# Reading a minibinder's interface with a Salmonella DUF1076 protein

The starting design is a 66-residue helical minibinder whose first two helices lie against a DUF1076 domain-containing protein from Salmonella enterica.

Target: MQSDIMRSQLHKKIEEFSFPVDTEGFLCAEEYLKCPITLDVPKNGVFVKVSSQSDVCCLFDKDALLNLVRQELKHPLSREPISMDMIVRKRDCYFNTSREKFTSI

Starting design: SREDEMDQAAQMIYSFRDFARTKSERIYRELRRWLLRQRERLKDSPLVVSVVDALLEAADEIMRNQ

Folding the sequences together gives this model.
């Protein structure tokens, strides 16, 4: 029951924080907009921290991320469980050109 | 929408801050081209246009003082 509640909360946050991806709206090469799961630029994306202790984010395809959470799979890079604090708003994440990574504010 | 415009303004401001920290000529050229593209794409948004114009002026001034 408690893990079902957490997955439901994660699902709602992913839906709420997801956005239509506009590649021209980011100052980065298209390769940095590719989802780590699908390996393509998502039509609807959401920024996810690599881990709860990191400011580094990746852009995920919304539906792929929902499936990952539903299956209780871990973040593909950190192998950490996806948690609520790892889901960040579009407005709070930007491409840091010097580090060549998306970072959270 | 207004929320979309504010999100874009935030992206432009944070990308500018990254440039301003490094003052790289390569990043300057990329930033300038990209800001002009935002100005054209979102020319119906006074917010976006004013932010682009302010950031272009600031970026150009930084490079003049190099």

Helix 1 runs past target residues 25–27 and a stretch from Lys90 to Ser98. Helix 2 mainly faces target residues 22–27, including the acidic Asp22 and Glu24. All structures and binding changes here come from computation, not experiment. Each trial mutates the binder and is compared with the baseline, the best design so far.

## Trial 1

What does Arg21Lys do to binding?

Prediction: The mutation is predicted to be neutral, and the baseline stays. Both side chains are positive, and neither makes steady contact with the target.

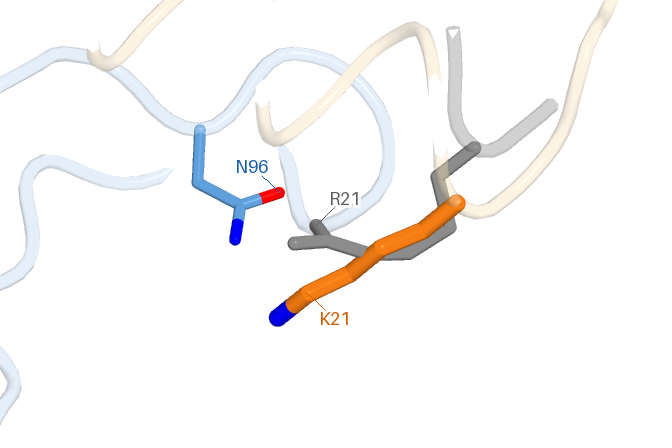
Arg21Lys near target Asn96, with the old side chain gray, the new one orange and target residues blue. These views use one predicted model apiece and draw its polar contacts as dashes; the text follows the consensus of the predictions, so the two can differ.

## Trial 2

How do Glu3Tyr, Asp18Thr and Leu31Phe fare together?

Prediction: The variant is a poorer predicted binder. Tyr3 loses the salt bridge to target Arg91. Thr18 still rests against target Asn96 but gives up the hydrogen bonds to Thr97 and Ser98. Phe31 meets target Leu27 as leucine does, so the lost polar contacts are the likelier cause.

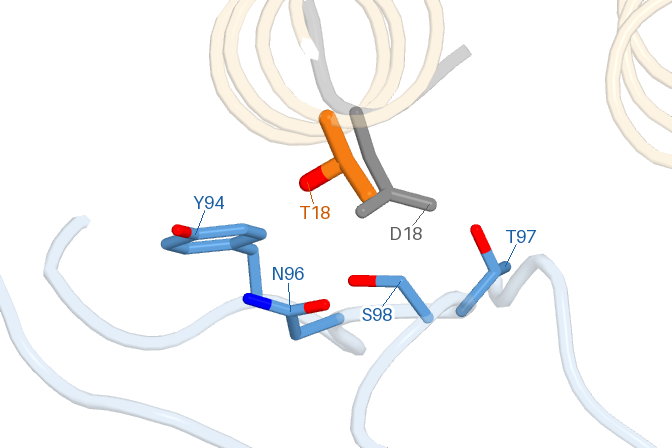
Asp18Thr with target Tyr94, Asn96, Thr97 and Ser98.

## Trial 3

What follows from Trp34Val with Arg41Asn?

Prediction: Predicted affinity is far lower, and no reliable bound structure emerges. In the baseline, Trp34 covers target Gly25, Phe26 and Leu27 and hydrogen-bonds to the backbone there, while Arg41 pairs with target Asp22 and Glu24. The shorter replacements probably cannot fill these roles.

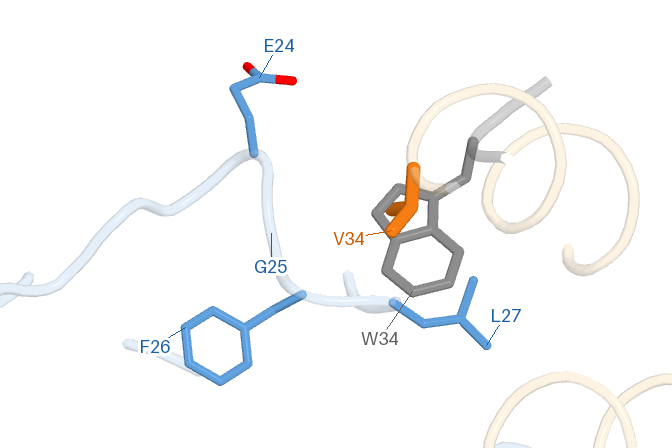
Trp34Val with target Glu24, Gly25, Phe26 and Leu27.

## Trial 4

Now consider Gln11Glu, Asp18Tyr and Arg21Leu. What happens?

Prediction: The variant is predicted to bind much more weakly, and its placement is uncertain. Baseline Gln11 hydrogen-bonds to the backbone of target Lys90 and Cys93, and Asp18 to Thr97 and Ser98. New charge at one site or bulk at the other could be responsible.

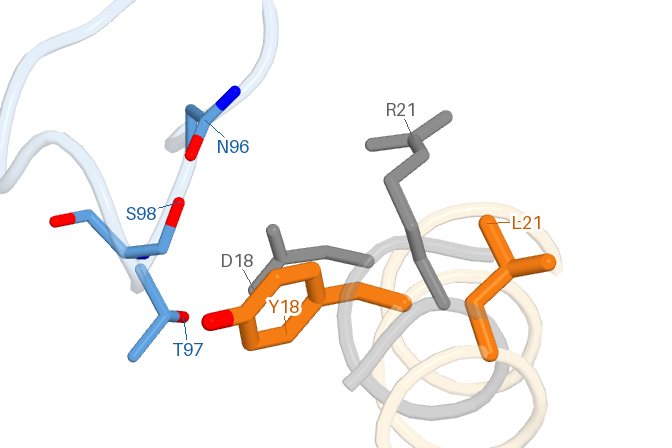
Asp18Tyr and Arg21Leu with target Asn96, Thr97 and Ser98.

## Trial 5

Where do Gln11Asn and Leu31Glu lead?

Prediction: Together they are predicted to be deleterious. The shorter Asn11 loses glutamine's backbone hydrogen bonds and its packing against target Phe26. Charged Glu31 only grazes target Leu27, a greasy partner for the original leucine. Binder Asp18 and Trp34 also lose contacts, although Ile27 gains one with target Ser98.

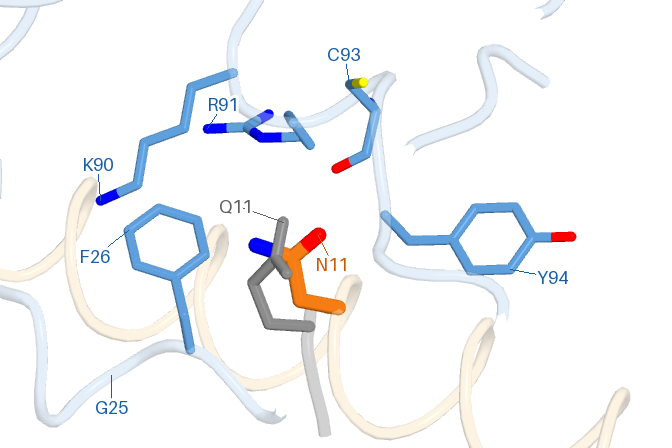
Gln11Asn with target Phe26, Lys90, Cys93 and their neighbors.

## Trial 6

How does Arg37Tyr compare with the baseline?

Prediction: Predicted affinity is lower. Tyrosine lies against target Glu24 but cannot form arginine's salt bridge, suggesting that charge matters here beyond simple contact.

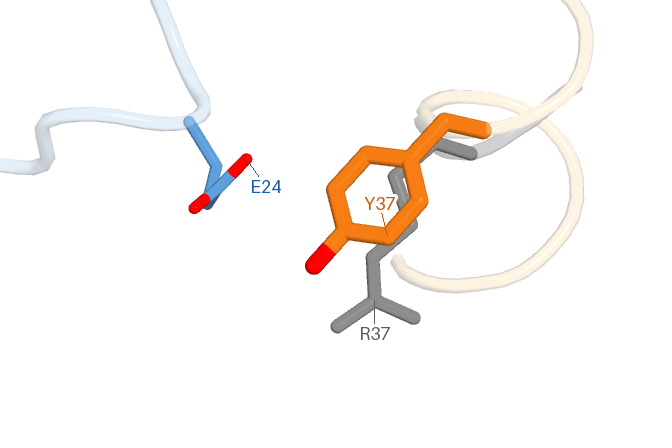
Arg37Tyr with target Glu24.

## Trial 7

And Gln38Tyr, one position along?

Prediction: This is a much poorer predicted binder. Tyr38 trades a hydrogen bond with the backbone of target Glu24 for one with Asp22, and packs against Glu24 and Gly25. However, binder Arg37 loses its salt bridge, Trp34 a backbone hydrogen bond and Arg41 its packing. The ring seems to disrupt its neighbors.

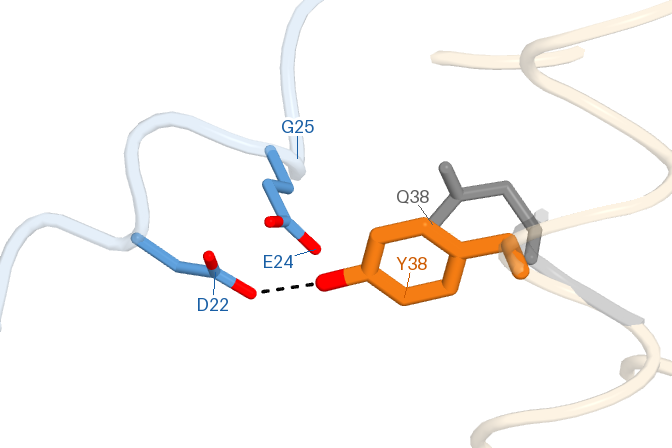
Gln38Tyr with target Asp22, Glu24 and Gly25.

## Trial 8

What is the effect of Arg41His?

Prediction: The mutation is predicted to be strongly deleterious. Arginine forms salt bridges with target Asp22 and Glu24, whereas histidine, shorter and mostly uncharged, just brushes Asp22. This acidic patch appears to need both reach and positive charge.

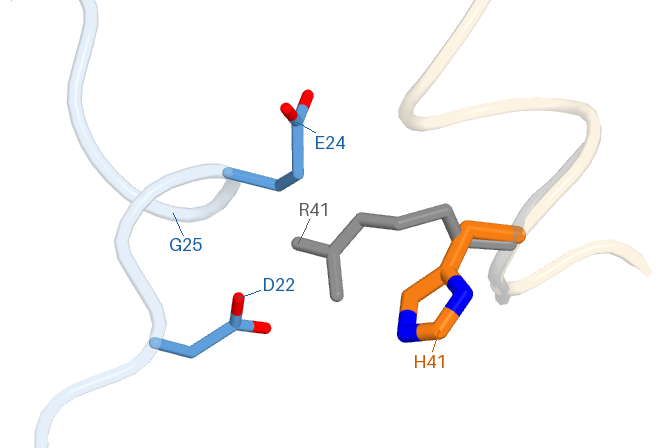
Arg41His with target Asp22, Glu24 and Gly25.

## Trial 9

What does Tyr14His change?

Prediction: The variant is predicted to bind more tightly and becomes the baseline. His14 keeps tyrosine's packing against target Tyr94 and Ile105 and adds a hydrogen bond to the backbone of Arg91. Its smaller ring probably places a nitrogen where that backbone can use it.

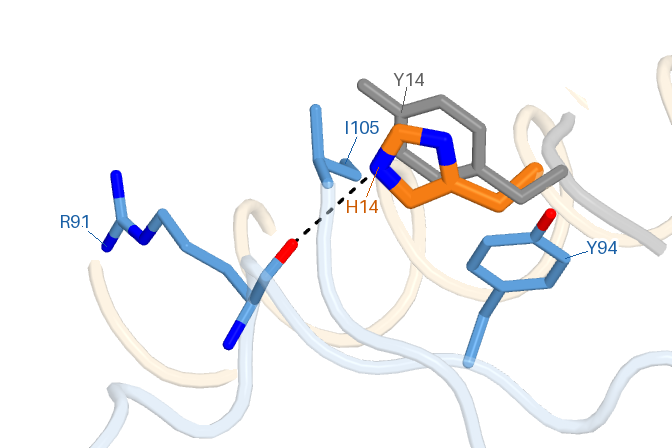
Tyr14His with target Arg91, Tyr94 and Ile105.

## Trial 10

What comes of pairing Ser15Met with Trp34Val?

Prediction: Predicted affinity falls steeply. Met15 presses on target Leu27, which serine scarcely reaches. Val34 keeps only Leu27, losing tryptophan's backbone hydrogen bonds and its cover of target Gly25 and Phe26. Binder Gln11 shifts its contacts, and Asp7 loses its salt bridge to target Arg91. Trp34Val, shared with trial 3, is the main suspect, though never tested alone.

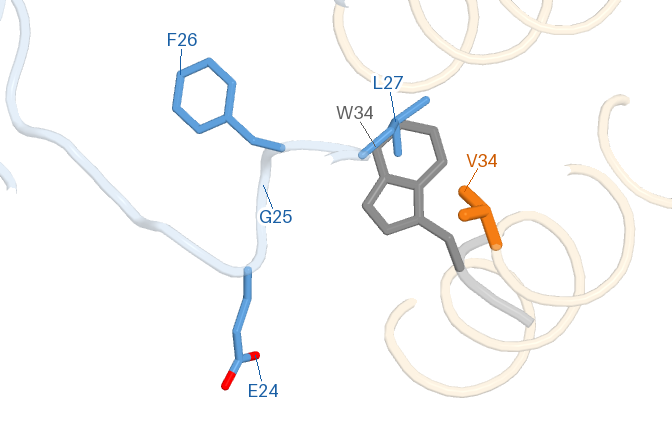
Trp34Val with target Glu24, Gly25, Phe26 and Leu27.

## Trial 11

How does the design respond to Ile13Lys and Leu42Trp?

Prediction: The pair is predicted to be beneficial, and both carry forward. Neither position holds a steady target contact before or after, and binder Gln8 loses its packing against target Gly25. The contacts do not explain the gain.

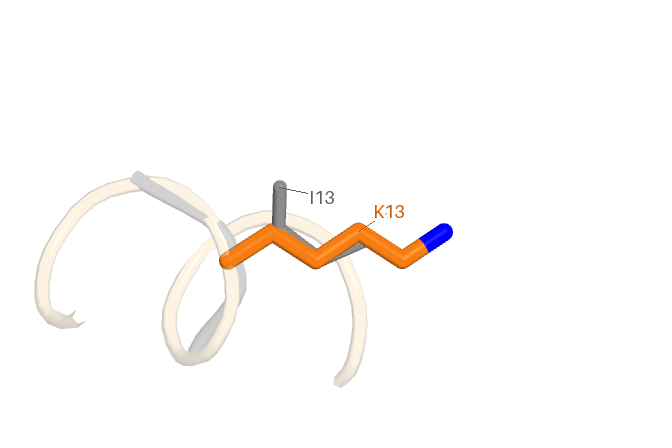
Ile13Lys, with no target residue close enough to draw.

## Trial 12

What about Gln11Ile, Ala54Glu and Leu55Tyr?

Prediction: This is a better predicted binder, and all three join the baseline. Ile11 gives up glutamine's backbone hydrogen bonds but packs against target Phe26 and Lys90, whose ring and long carbon chain plausibly suit it. Binder Asp18 gains contact with target Tyr94. Positions 54 and 55, on helix 3, make no steady target contact, yet may share the credit.

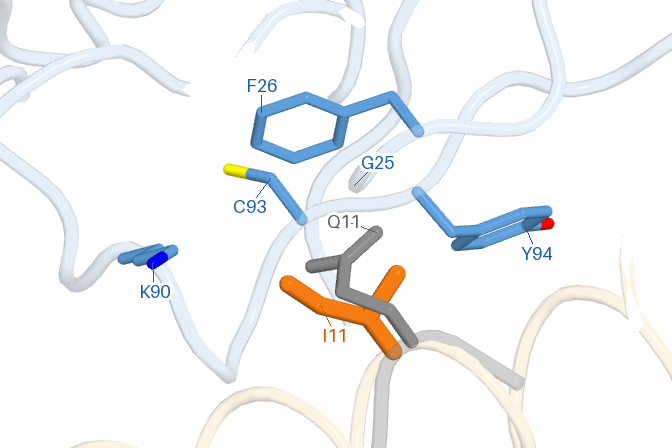
Gln11Ile with target Phe26, Lys90 and their neighbors.

## Trial 13

What do Gln8Ile and Ile27Leu do together?

Prediction: The variant is predicted to bind more weakly. Ile8 touches target Gly25 but cannot hydrogen-bond to its backbone as glutamine does. Binder residue 27 meets target Thr97 either way, so the missing bond is the likelier cause.

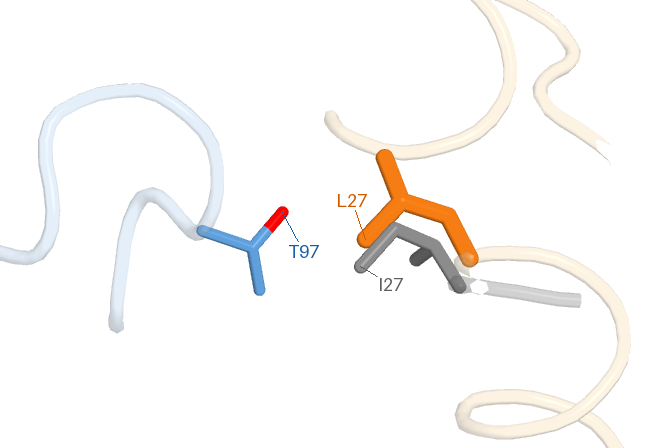
Ile27Leu with target Thr97.

## Trial 14

How do Ile11Gln, Arg17Leu and Asp18Leu turn out?

Prediction: Predicted affinity is much lower. Gln11 recovers its earlier backbone hydrogen bonds, and position 17 still has no steady target contact. Leu18 rests on target Asn96 and Thr97 but cannot make aspartate's hydrogen bonds, a plausible cost on this polar loop. Binder His14 also loses its bond to target Arg91, and Ile27 its contact with Thr97.

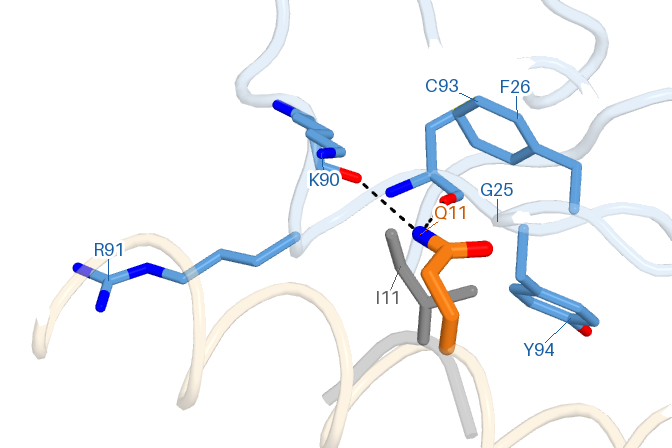
Ile11Gln with target Phe26, Lys90, Cys93 and their neighbors.

## Trial 15

What happens with Ile11Lys and Gln38Ile?

Prediction: The pair is predicted to be highly deleterious, leaving no trustworthy model of the complex. Lys11 would bring positive charge to where isoleucine meets target Phe26 and Lys90. Ile38 cannot supply glutamine's hydrogen bond to the backbone of target Glu24. Either could contribute.

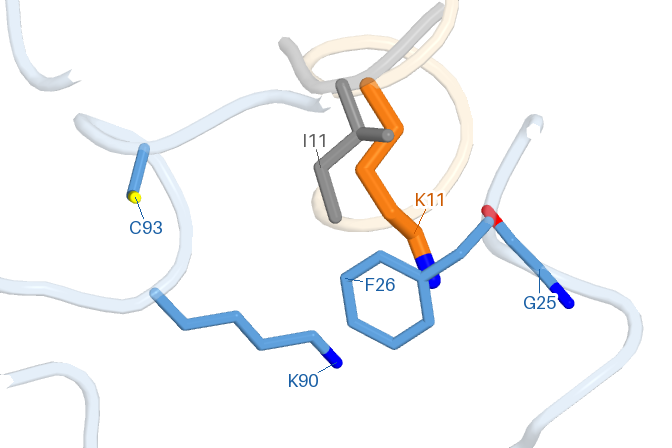
Ile11Lys with target Gly25, Phe26, Lys90 and Cys93.

## Trial 16

How do Met6Gln, Asp7Leu and Ile11Leu compare with the baseline?

Prediction: They give a far poorer predicted binder with no dependable docking position. In the baseline, Met6 only skims target Arg91, but Asp7 forms a salt bridge with it, which leucine cannot. Leu11 may also fit target Phe26 and Lys90 differently from isoleucine.

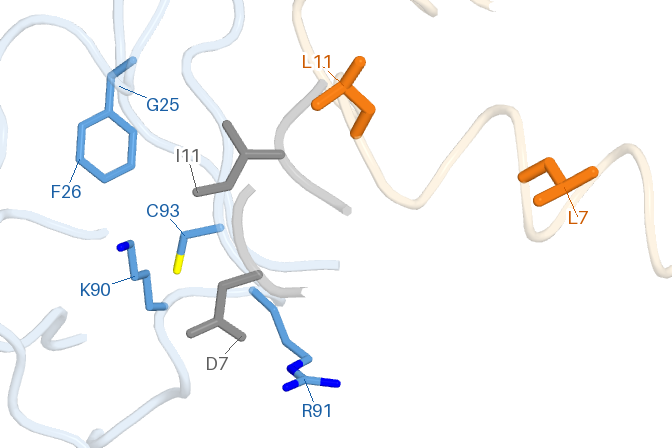
Ile11Leu and Asp7Leu laid onto the baseline's pose, with target Phe26, Lys90, Arg91 and their neighbors.

## Trial 17

What is the result of Asp18Gln with Arg37Met?

Prediction: The variant is predicted to bind more weakly. Gln18 keeps aspartate's hydrogen bonds to target Thr97 and adds one to the backbone of Phe95. Met37 touches target Glu24 without a salt bridge, as tyrosine does in trial 6, so the lost charge may explain the decline.

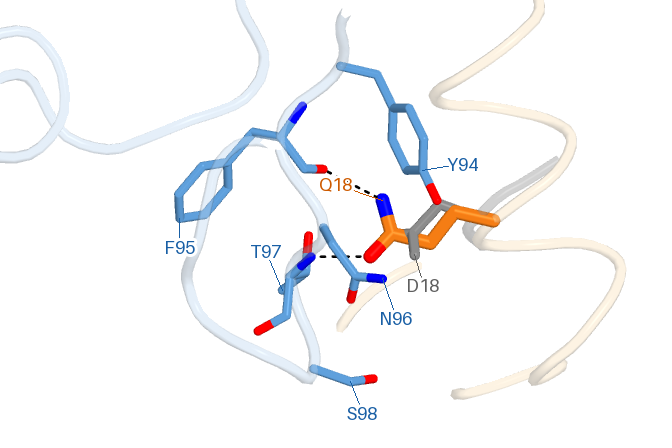
Asp18Gln with target Tyr94, Phe95, Asn96, Thr97 and Ser98.

## The best design and what the target wants

The best design comes from trial 12 and is a far better predicted binder than the start, with a confidently modelled interface. It carries Gln11Ile, Ile13Lys, Tyr14His, Leu42Trp, Ala54Glu and Leu55Tyr.

Final design: SREDEMDQAAIMKHSFRDFARTKSERIYRELRRWLLRQRERWKDSPLVVSVVDEYLEAADEIMRNQ

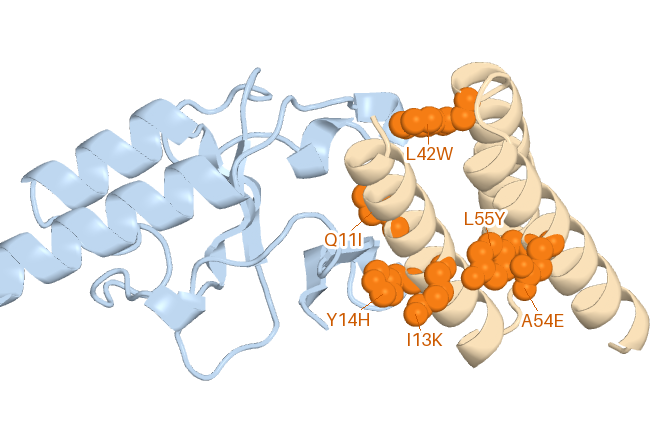
The final complex, with the target pale blue, the binder pale orange and side chains that differ from the start as orange spheres.

The clearest lessons come from single mutations. The predictions favor arginines at binder positions 37 and 41, facing the target's acidic Asp22 and Glu24, with glutamine between them at 38. They also favor histidine at 14, which both packs against target Tyr94 and Ile105 and bonds to the backbone of Arg91.

Combined mutations give more tentative support to the other binder positions. Trp34 and Leu31 cover target Leu27, with tryptophan extending over Gly25 and Phe26, while Ile11 meets Phe26 and Lys90. Asp7 supplies negative charge to target Arg91, and Gln8 and Asp18 supply hydrogen bonds to Gly25 and Thr97.

The predictions argue against removing the positive charge at 37 or 41 and crowding 38 with a ring. Less firmly, they discourage shrinking Trp34, placing a charge at 11, and exchanging the polar side chains at 7, 8 or 18 for greasy ones.